# Mutating a nanobody against a helix-hairpin-helix domain-containing protein

The target is a bacterial helix-hairpin-helix domain-containing protein: MAGGHLILFGIPVDINSASLEDLTALSGIGRKKARQIINYRESSGGFKSVEDLEKVSGIGRKTLDKIASYLTI

The starting nanobody, numbered sequentially along its chain, is: QVQLVESGGGLVQPGGSLRLSCAASGSTSSTAIMGWYRQAPGKQRELVAHILGFGITNYADSVKGRFTISRDNAKNTVYLQMNSLKPEDTAVYYCNEKYRPRDSDGRYDSNLEESWGQGTQVTVSS

Computed backbone of the complex, before any changes:
């Protein structure tokens, strides 16, 4: 599948390399939050764990609980 | 670890229908990715269908329009409704689950876990 739909094939989304489109396929992640994730990983040198997503503005515990099983690093 | 038990396989005539079930037990999650794969003799295991915890589904092109995956979170069970079966659908069907458990501190510092069922045989023959 070209561009942005890995989770539809059951492939976990790598938060350190995922496209905007792959991120927006996640429940509760719109374009704004997806850009914030990308900005954070670029400025911080990457995520060290899925838990670190909570450090991204706009990403709280409820969102993390919904998506943690669809992610990898 | 999750234990997955498939059922509902059997012998059916071309054009017939079967419904596969996959019951999950152990440490399960309603947000898990669940799916069906199949493997025919002498071939590689291939994806049939996936369902995500929030209800998005995906199908292999060869089964679109004929198969439907669904999920009952209350029973921790995923289903594959197979209609208009063809001889080329003959295979062992395997259930798969991927999920990330919380650690003892309630954090997602654990690894993503994957589990497979033992499989159920589907044979489509006249």
């Amino acid at each position: 599948m070209a561009g942005g739909h890995l989770i539809l094939f059951g492939i976990p989304v790598d938060i350190n390399s995922a496209s905007l489109e792959d991120l927006t396929a996640l429940s509760g992640i719109g374009r704004k939050k997806a850009r914030q994730i990308i900005n954070y990983r670029e400025s911080s040198g990457g995520f060290k764990s899925v838990e670190d997503l909570e450090k991204v503005s706009g990403i709280g515990r409820k969102t993390l609980d919904k998506i943690a099983s669809y992610l990898t690093i | 670890q999750v234990q997955l038990v498939e059922s509902g396989g059997g012998l059916v005539q071309p054009g017939g229908s079967l419904r596969l079930s996959c019951a999950a037990s152990g440490s399960t999650s309603s947000t898990a990715i669940m799916g069906w794969y199949r493997q025919a003799p002498g071939k590689q295991r291939e994806l049939v269908a996936h369902i995500l915890g929030f209800g998005i589904t995906n199908y292999a092109d060869s089964v679109k329009g004929r198969f439907t995956i669904s999920r009952d979170n209350a029973k921790n069970t995923v289903y594959l409704q197979m209609n208009s079966l063809k001889p080329e659908d003959t295979a062992v069907y395997y259930c798969n689950e991927k999920y990330r458990p919380r650690d003892s501190d309630g954090r997602y510092d654990s690894n993503l876990e994957e589990s497979w069922g033992q499989g159920t045989q589907v044979t489509v023959s006249s």

All structures and effects on binding described here come from computation, not from experiment.

1. Y108G, in the binder's CDR3, is predicted to weaken binding sharply. Tyr108 lies against the target's helical residues Val50, Leu64, Asp65 and Ala68, and hydrogen-bonds to Asp65 and, through its backbone, to Glu51. Glycine has no side chain to cover this patch, which probably explains why the variant cannot be placed reliably.

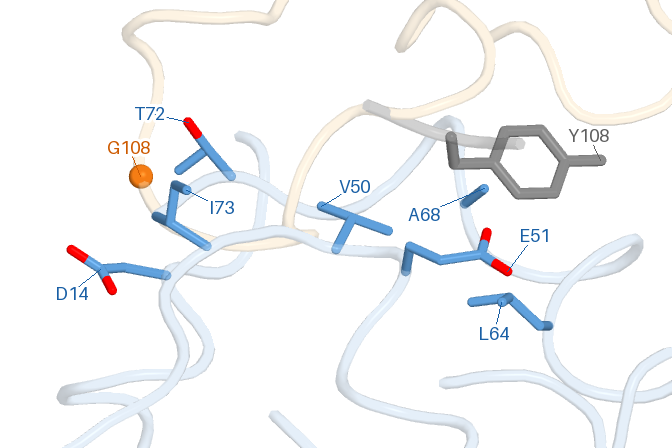
Y108G laid onto the parent's pose near target Val50, Glu51, Leu64 and Ala68, with the old side chain gray, the new one orange and target residues blue. Here and below, any dashes link polar atoms that lie close in one sampled model; a bond that most other predictions lack is treated as absent in the text.

2. Y108F is predicted to weaken binding. Phenylalanine keeps the ring but lacks the hydroxyl that can hydrogen-bond to the target's Asp65. The binding mode becomes uncertain, suggesting that the ring alone is not enough.

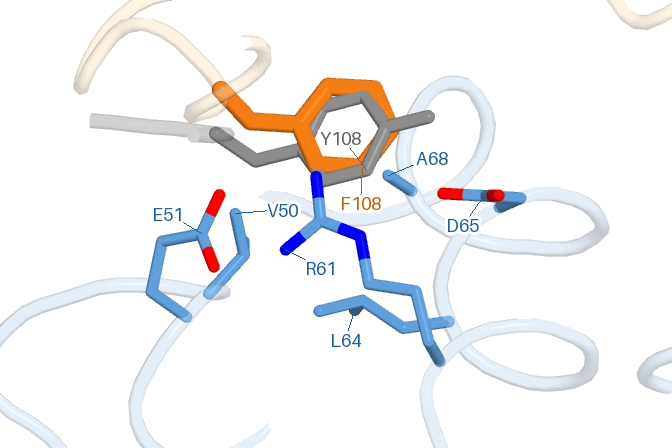
Y108F with target Val50, Glu51, Leu64 and Asp65.

3. Together, R102Y and Y108E in CDR3 are predicted to weaken binding greatly. Arg102 forms a salt bridge with the target's Asp65, despite lying near the like-charged Arg61. Tyrosine cannot keep that bridge, and Glu108 would bring negative charge toward Glu51 and Asp65. No dependable pose emerges to separate these effects.

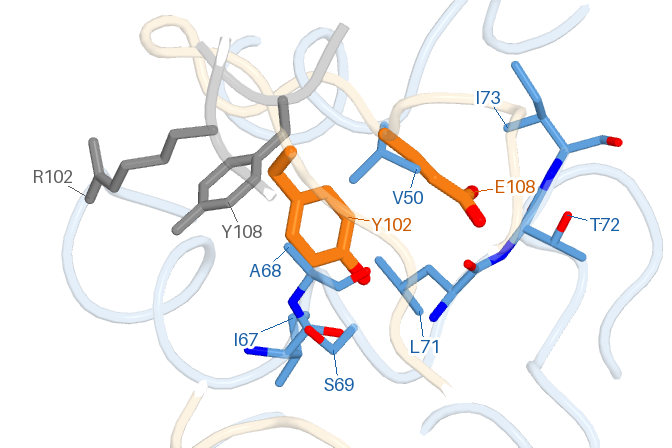
Y108E and R102Y laid onto the parent's pose near target Val50, Ala68 and Ser69.

4. A32G, in CDR1, is predicted to leave binding about the same. Ala32 only grazes the target's Tyr70, and glycine brushes Ser69 and Tyr70. Binder Ile33 gains contact with Gly10, and binder His50 a hydrogen bond to the Leu8 backbone, without evident benefit. The parent stays.

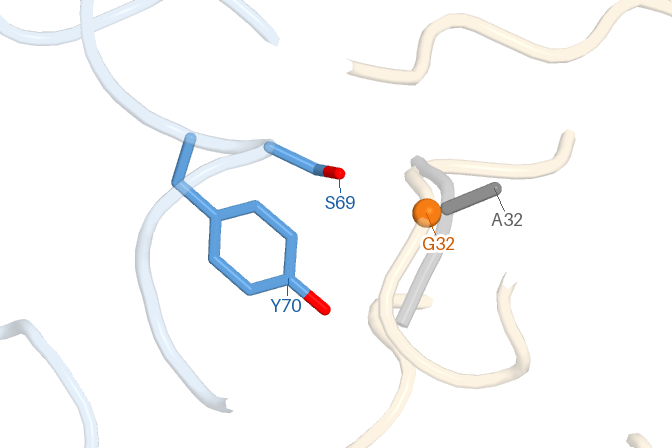
A32G with target Ser69 and Tyr70.

5. Combining L52I and G53N in CDR2 with Y108N is predicted to weaken binding severely. In the parent, Leu52 touches the target's Ile7 and Tyr70, and the Gly53 backbone hydrogen-bonds to Tyr70. The variant's pose is unreliable; losing Tyr108 could suffice, so little is learned about CDR2.

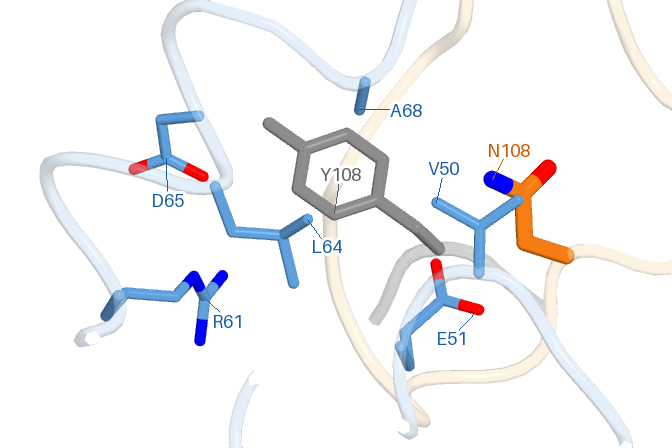
Y108N with target Val50, Glu51, Leu64 and Asp65.

6. With T31S in CDR1, predicted binding is essentially unchanged. Serine loses threonine's contact with the target's Lys66 but keeps the backbone hydrogen bond to Tyr70, so the methyl group seems dispensable. The parent retains Thr31.

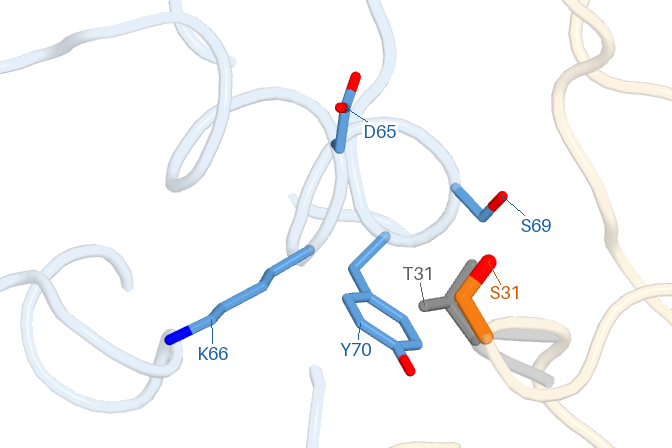
T31S with target Lys66, Ser69 and Tyr70.

7. F54I, R100T and L112Q together are predicted to weaken binding substantially. Phe54 in CDR2 rests against the target's Ser27 and Tyr70, and Leu112 in CDR3 against Pro12 and Ser69. Arg100, also in CDR3, hydrogen-bonds to the backbone of Ala68 and Leu71, a reach threonine probably lacks. No trustworthy pose shows which loss matters most.

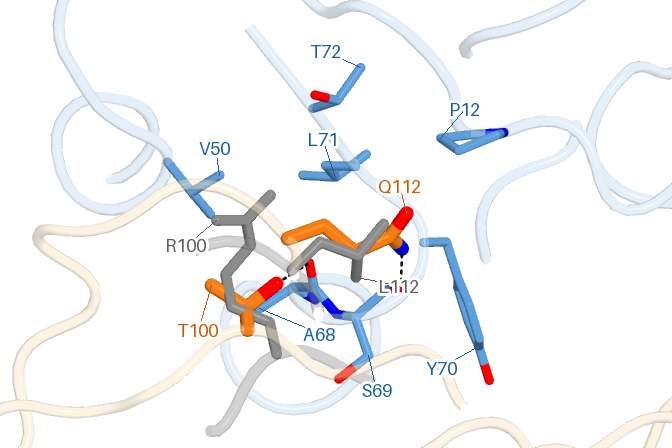
R100T and L112Q with target Pro12, Ala68, Ser69 and Leu71.

8. I33W, F54W and L112N together are predicted to strengthen binding. In CDR1, Ile33 touches only the target's Tyr70, whereas Trp33 also reaches Ile7, Gly10, Ile11 and Pro12. Trp54 adds Ile7 and Leu26 to the Ser27 and Tyr70 contacts. Asn112 trades leucine's packing for a hydrogen bond to the Leu71 backbone. Elsewhere, binder His50 gains a hydrogen bond to the Leu8 backbone but loses packing against Gly10, and Tyr108 loses contact with Val50. Broader coverage of nonpolar surface plausibly helps, although no mutation can be credited alone. This variant becomes the parent.

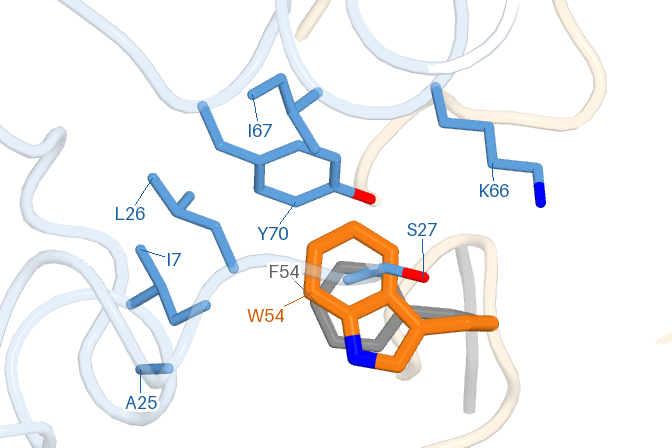
F54W with target Ile7, Leu26, Ser27 and Tyr70.

9. A32L, R102G and R107Y are jointly predicted to weaken binding markedly. They add bulk beside the target's Tyr70 and remove the CDR3 salt bridges from Arg102 to Asp65 and from Arg107 to Glu51. The variant has no well-defined pose, and the lost charge pairing is one possible cause.

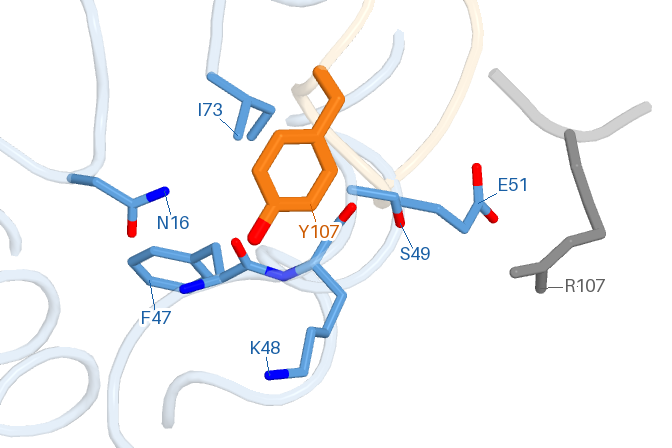
R107Y laid onto the parent's pose near target Lys48, Ser49 and Glu51.

10. Pairing L52Q with R100I is predicted to weaken binding strongly. Glutamine puts a longer, polar side chain beside the target's Ile7 and Tyr70, while isoleucine cannot make arginine's side-chain hydrogen bonds. Either could explain the failure to find a credible pose.

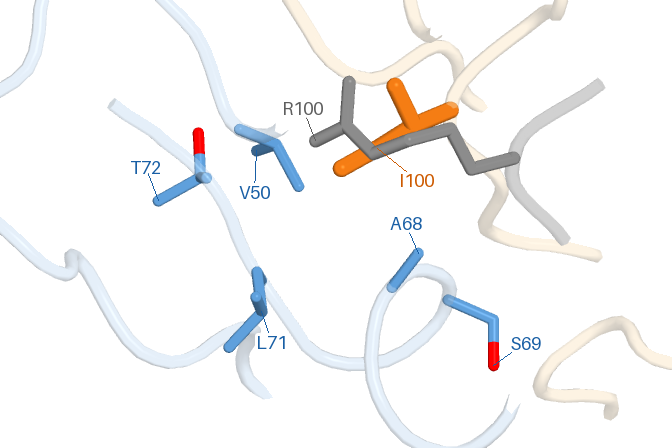
R100I with target Val50, Ala68, Ser69 and Leu71.

11. L52Y is predicted to weaken binding. Tyrosine keeps leucine's contacts with the target's Ile7 and Tyr70 and adds Leu8, but binder His50 loses its hydrogen bond to the Leu8 backbone. The larger ring may crowd its neighbours, showing that extra contact need not help.

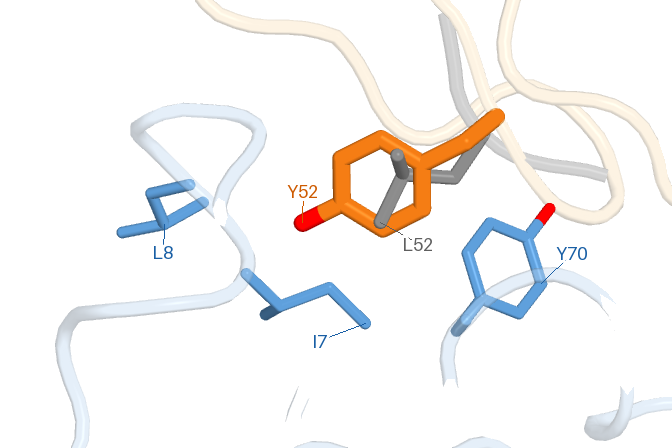
L52Y with target Ile7, Leu8 and Tyr70.

12. A32G with G53I is predicted to strengthen binding. Gly32 now makes a backbone hydrogen bond to the target's Tyr70, which alanine only skimmed. Ile53 keeps its own backbone bond and adds nonpolar contact with Tyr70. Binder Trp33 also gains a hydrogen bond to the Ile7 backbone, Trp54 reaches Lys66, and the Gly106 backbone bonds to Arg61. A32G alone was neutral in the earlier parent, so the gain may come from Ile53 or from the combination. Both mutations are carried forward.

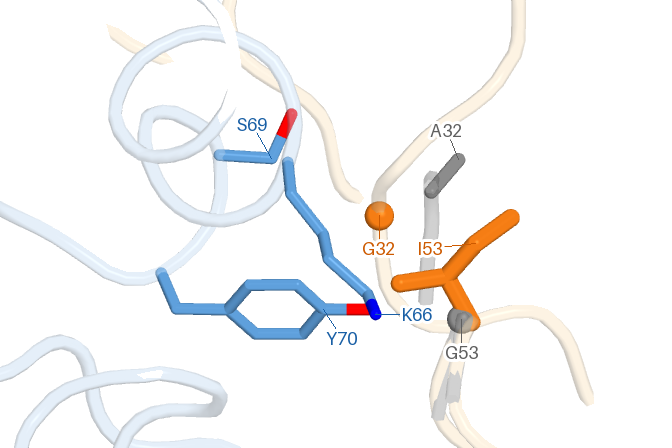
G53I and A32G with target Lys66, Ser69 and Tyr70.

13. In this new parent, Y108F is predicted to weaken binding sharply. Phenylalanine touches more target residues, adding Val50, Glu51 and Arg61, but loses the hydrogen bond to Asp65. Binder His50 gains packing against Leu8, while Arg107 loses its salt bridge to Glu51 and Asn112 its bond to the Ser69 backbone, its partner in this parent. The hydroxyl may help hold CDR3 in position.

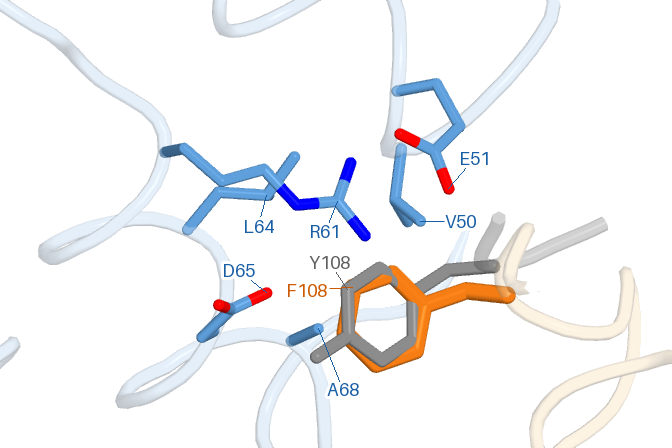
Y108F with target Val50, Glu51, Arg61 and Asp65.

14. G32K, I53F and Y99I together are predicted to weaken binding greatly. Gly32 and Ile53 both hydrogen-bond to the target's Tyr70, while Tyr99 in CDR3 has only marginal contact with Ser69. Larger side chains may crowd Tyr70, but the pose is too uncertain to tell.

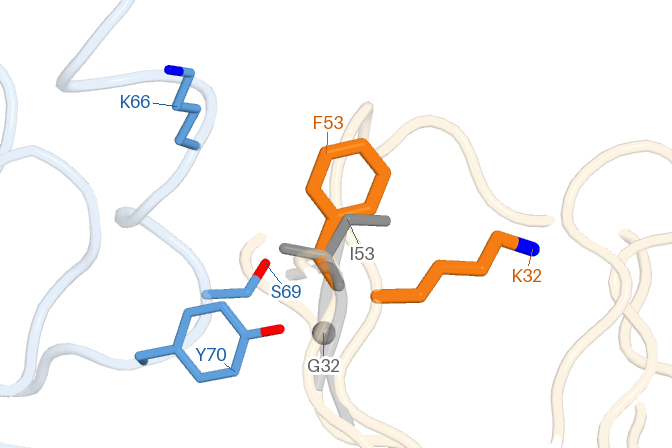
I53F and G32K with target Lys66, Ser69 and Tyr70.

15. The combination of W33L, R107Y and Y108R is predicted to weaken binding severely. It removes the indole spanning the target's Ile7 to Pro12, the salt bridge to Glu51 and the tyrosine over Leu64 and Asp65. No convincing pose remains, and any of these losses could contribute.

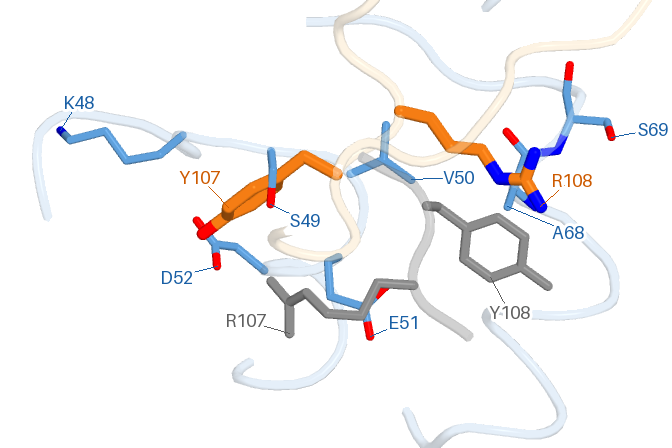
Y108R and R107Y laid onto the parent's pose near target Ser49, Val50, Glu51 and Ala68.

16. H50W, L52W and R100I are together predicted to weaken binding substantially. His50 in CDR2 touches the target's Phe9 and bonds to the Leu8 backbone, and tryptophans at 50 and 52 may overfill this region. Arg100's side-chain hydrogen bonds are also removed. Without a reliable pose, the cause stays open.

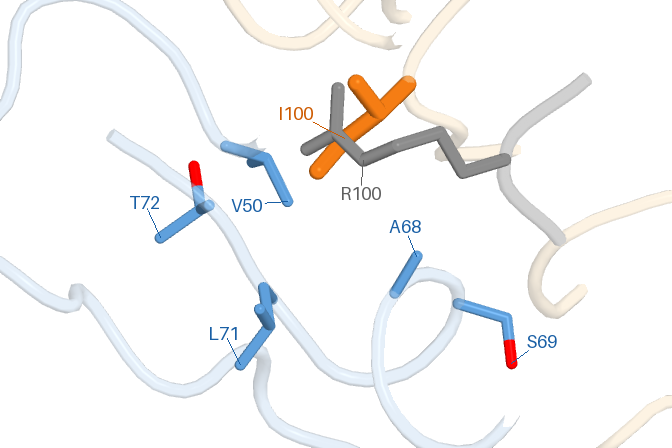
R100I with target Val50, Ala68, Ser69 and Leu71.

17. L52K is predicted to weaken binding strongly. The variant cannot be placed with confidence, perhaps because a long, charged side chain is poorly accommodated where leucine meets the target's Ile7 and Tyr70.

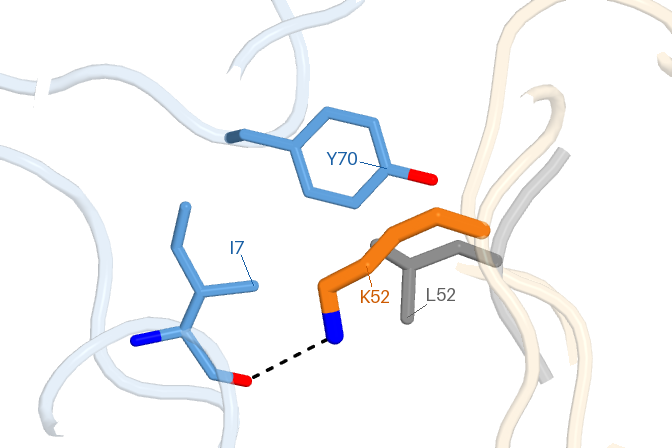
L52K with target Ile7 and Tyr70.

18. L52T is predicted to strengthen binding. Threonine keeps contact with the target's Tyr70 but gives up Ile7, and binder Trp54 loses contact with Lys66. These losses do not explain the gain. Given the results for tyrosine and lysine, a compact side chain may simply fit better here. The mutation is kept.

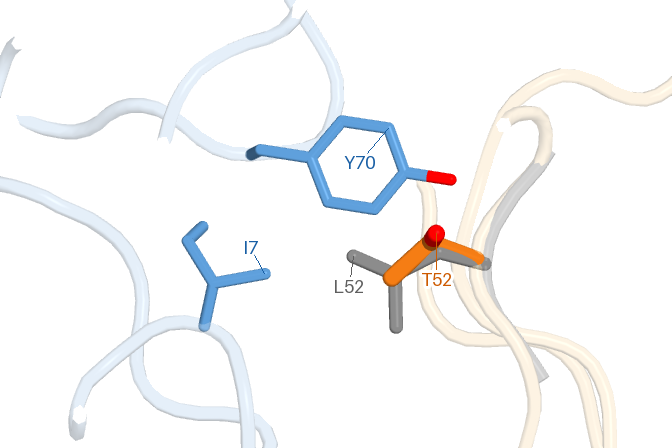
L52T with target Ile7 and Tyr70.

This last variant is the best overall. It carries A32G, I33W, L52T, G53I, F54W and L112N, has a confidently modelled interface, and is predicted to bind much more strongly than the starting nanobody.

Its sequence is: QVQLVESGGGLVQPGGSLRLSCAASGSTSSTGWMGWYRQAPGKQRELVAHITIWGITNYADSVKGRFTISRDNAKNTVYLQMNSLKPEDTAVYYCNEKYRPRDSDGRYDSNNEESWGQGTQVTVSS

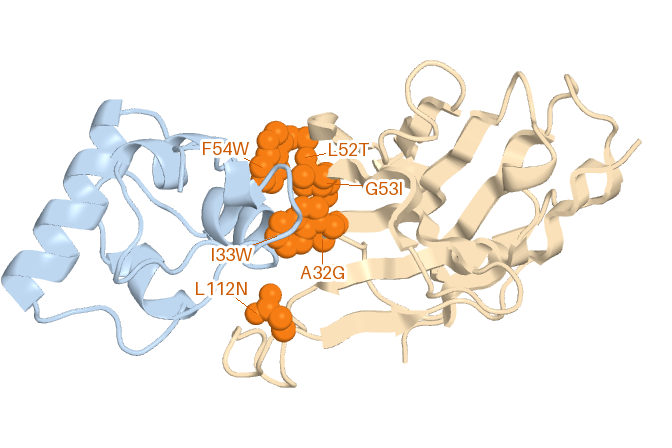
The final complex, with the target pale blue, the binder pale orange and side chains that differ from the start as orange spheres.

The predictions favor a binder that surrounds the target's Tyr70 and covers the nonpolar surface around Ile7. Tryptophans at binder positions 33 and 54 provide that coverage, although they were only tested together, alongside Asn112. Gly32 and Ile53 fit beside Tyr70 and bond to it through their backbones, and position 52 does best with compact threonine. Position 31 accepts threonine or serine.

On the target's helices, the clearest preference is for tyrosine at binder position 108, with its ring against Leu64 and Ala68 and its hydroxyl available to Asp65. Arg100, His50 and Asn112 hydrogen-bond to the target's backbone, while Arg102 and Arg107 face acidic Asp65 and Glu51; these look worth keeping, though none was mutated alone. The predictions argue against replacing Tyr108, even with phenylalanine, against bulky or long, charged residues at 52, and against gaining packing at the expense of hydrogen bonds.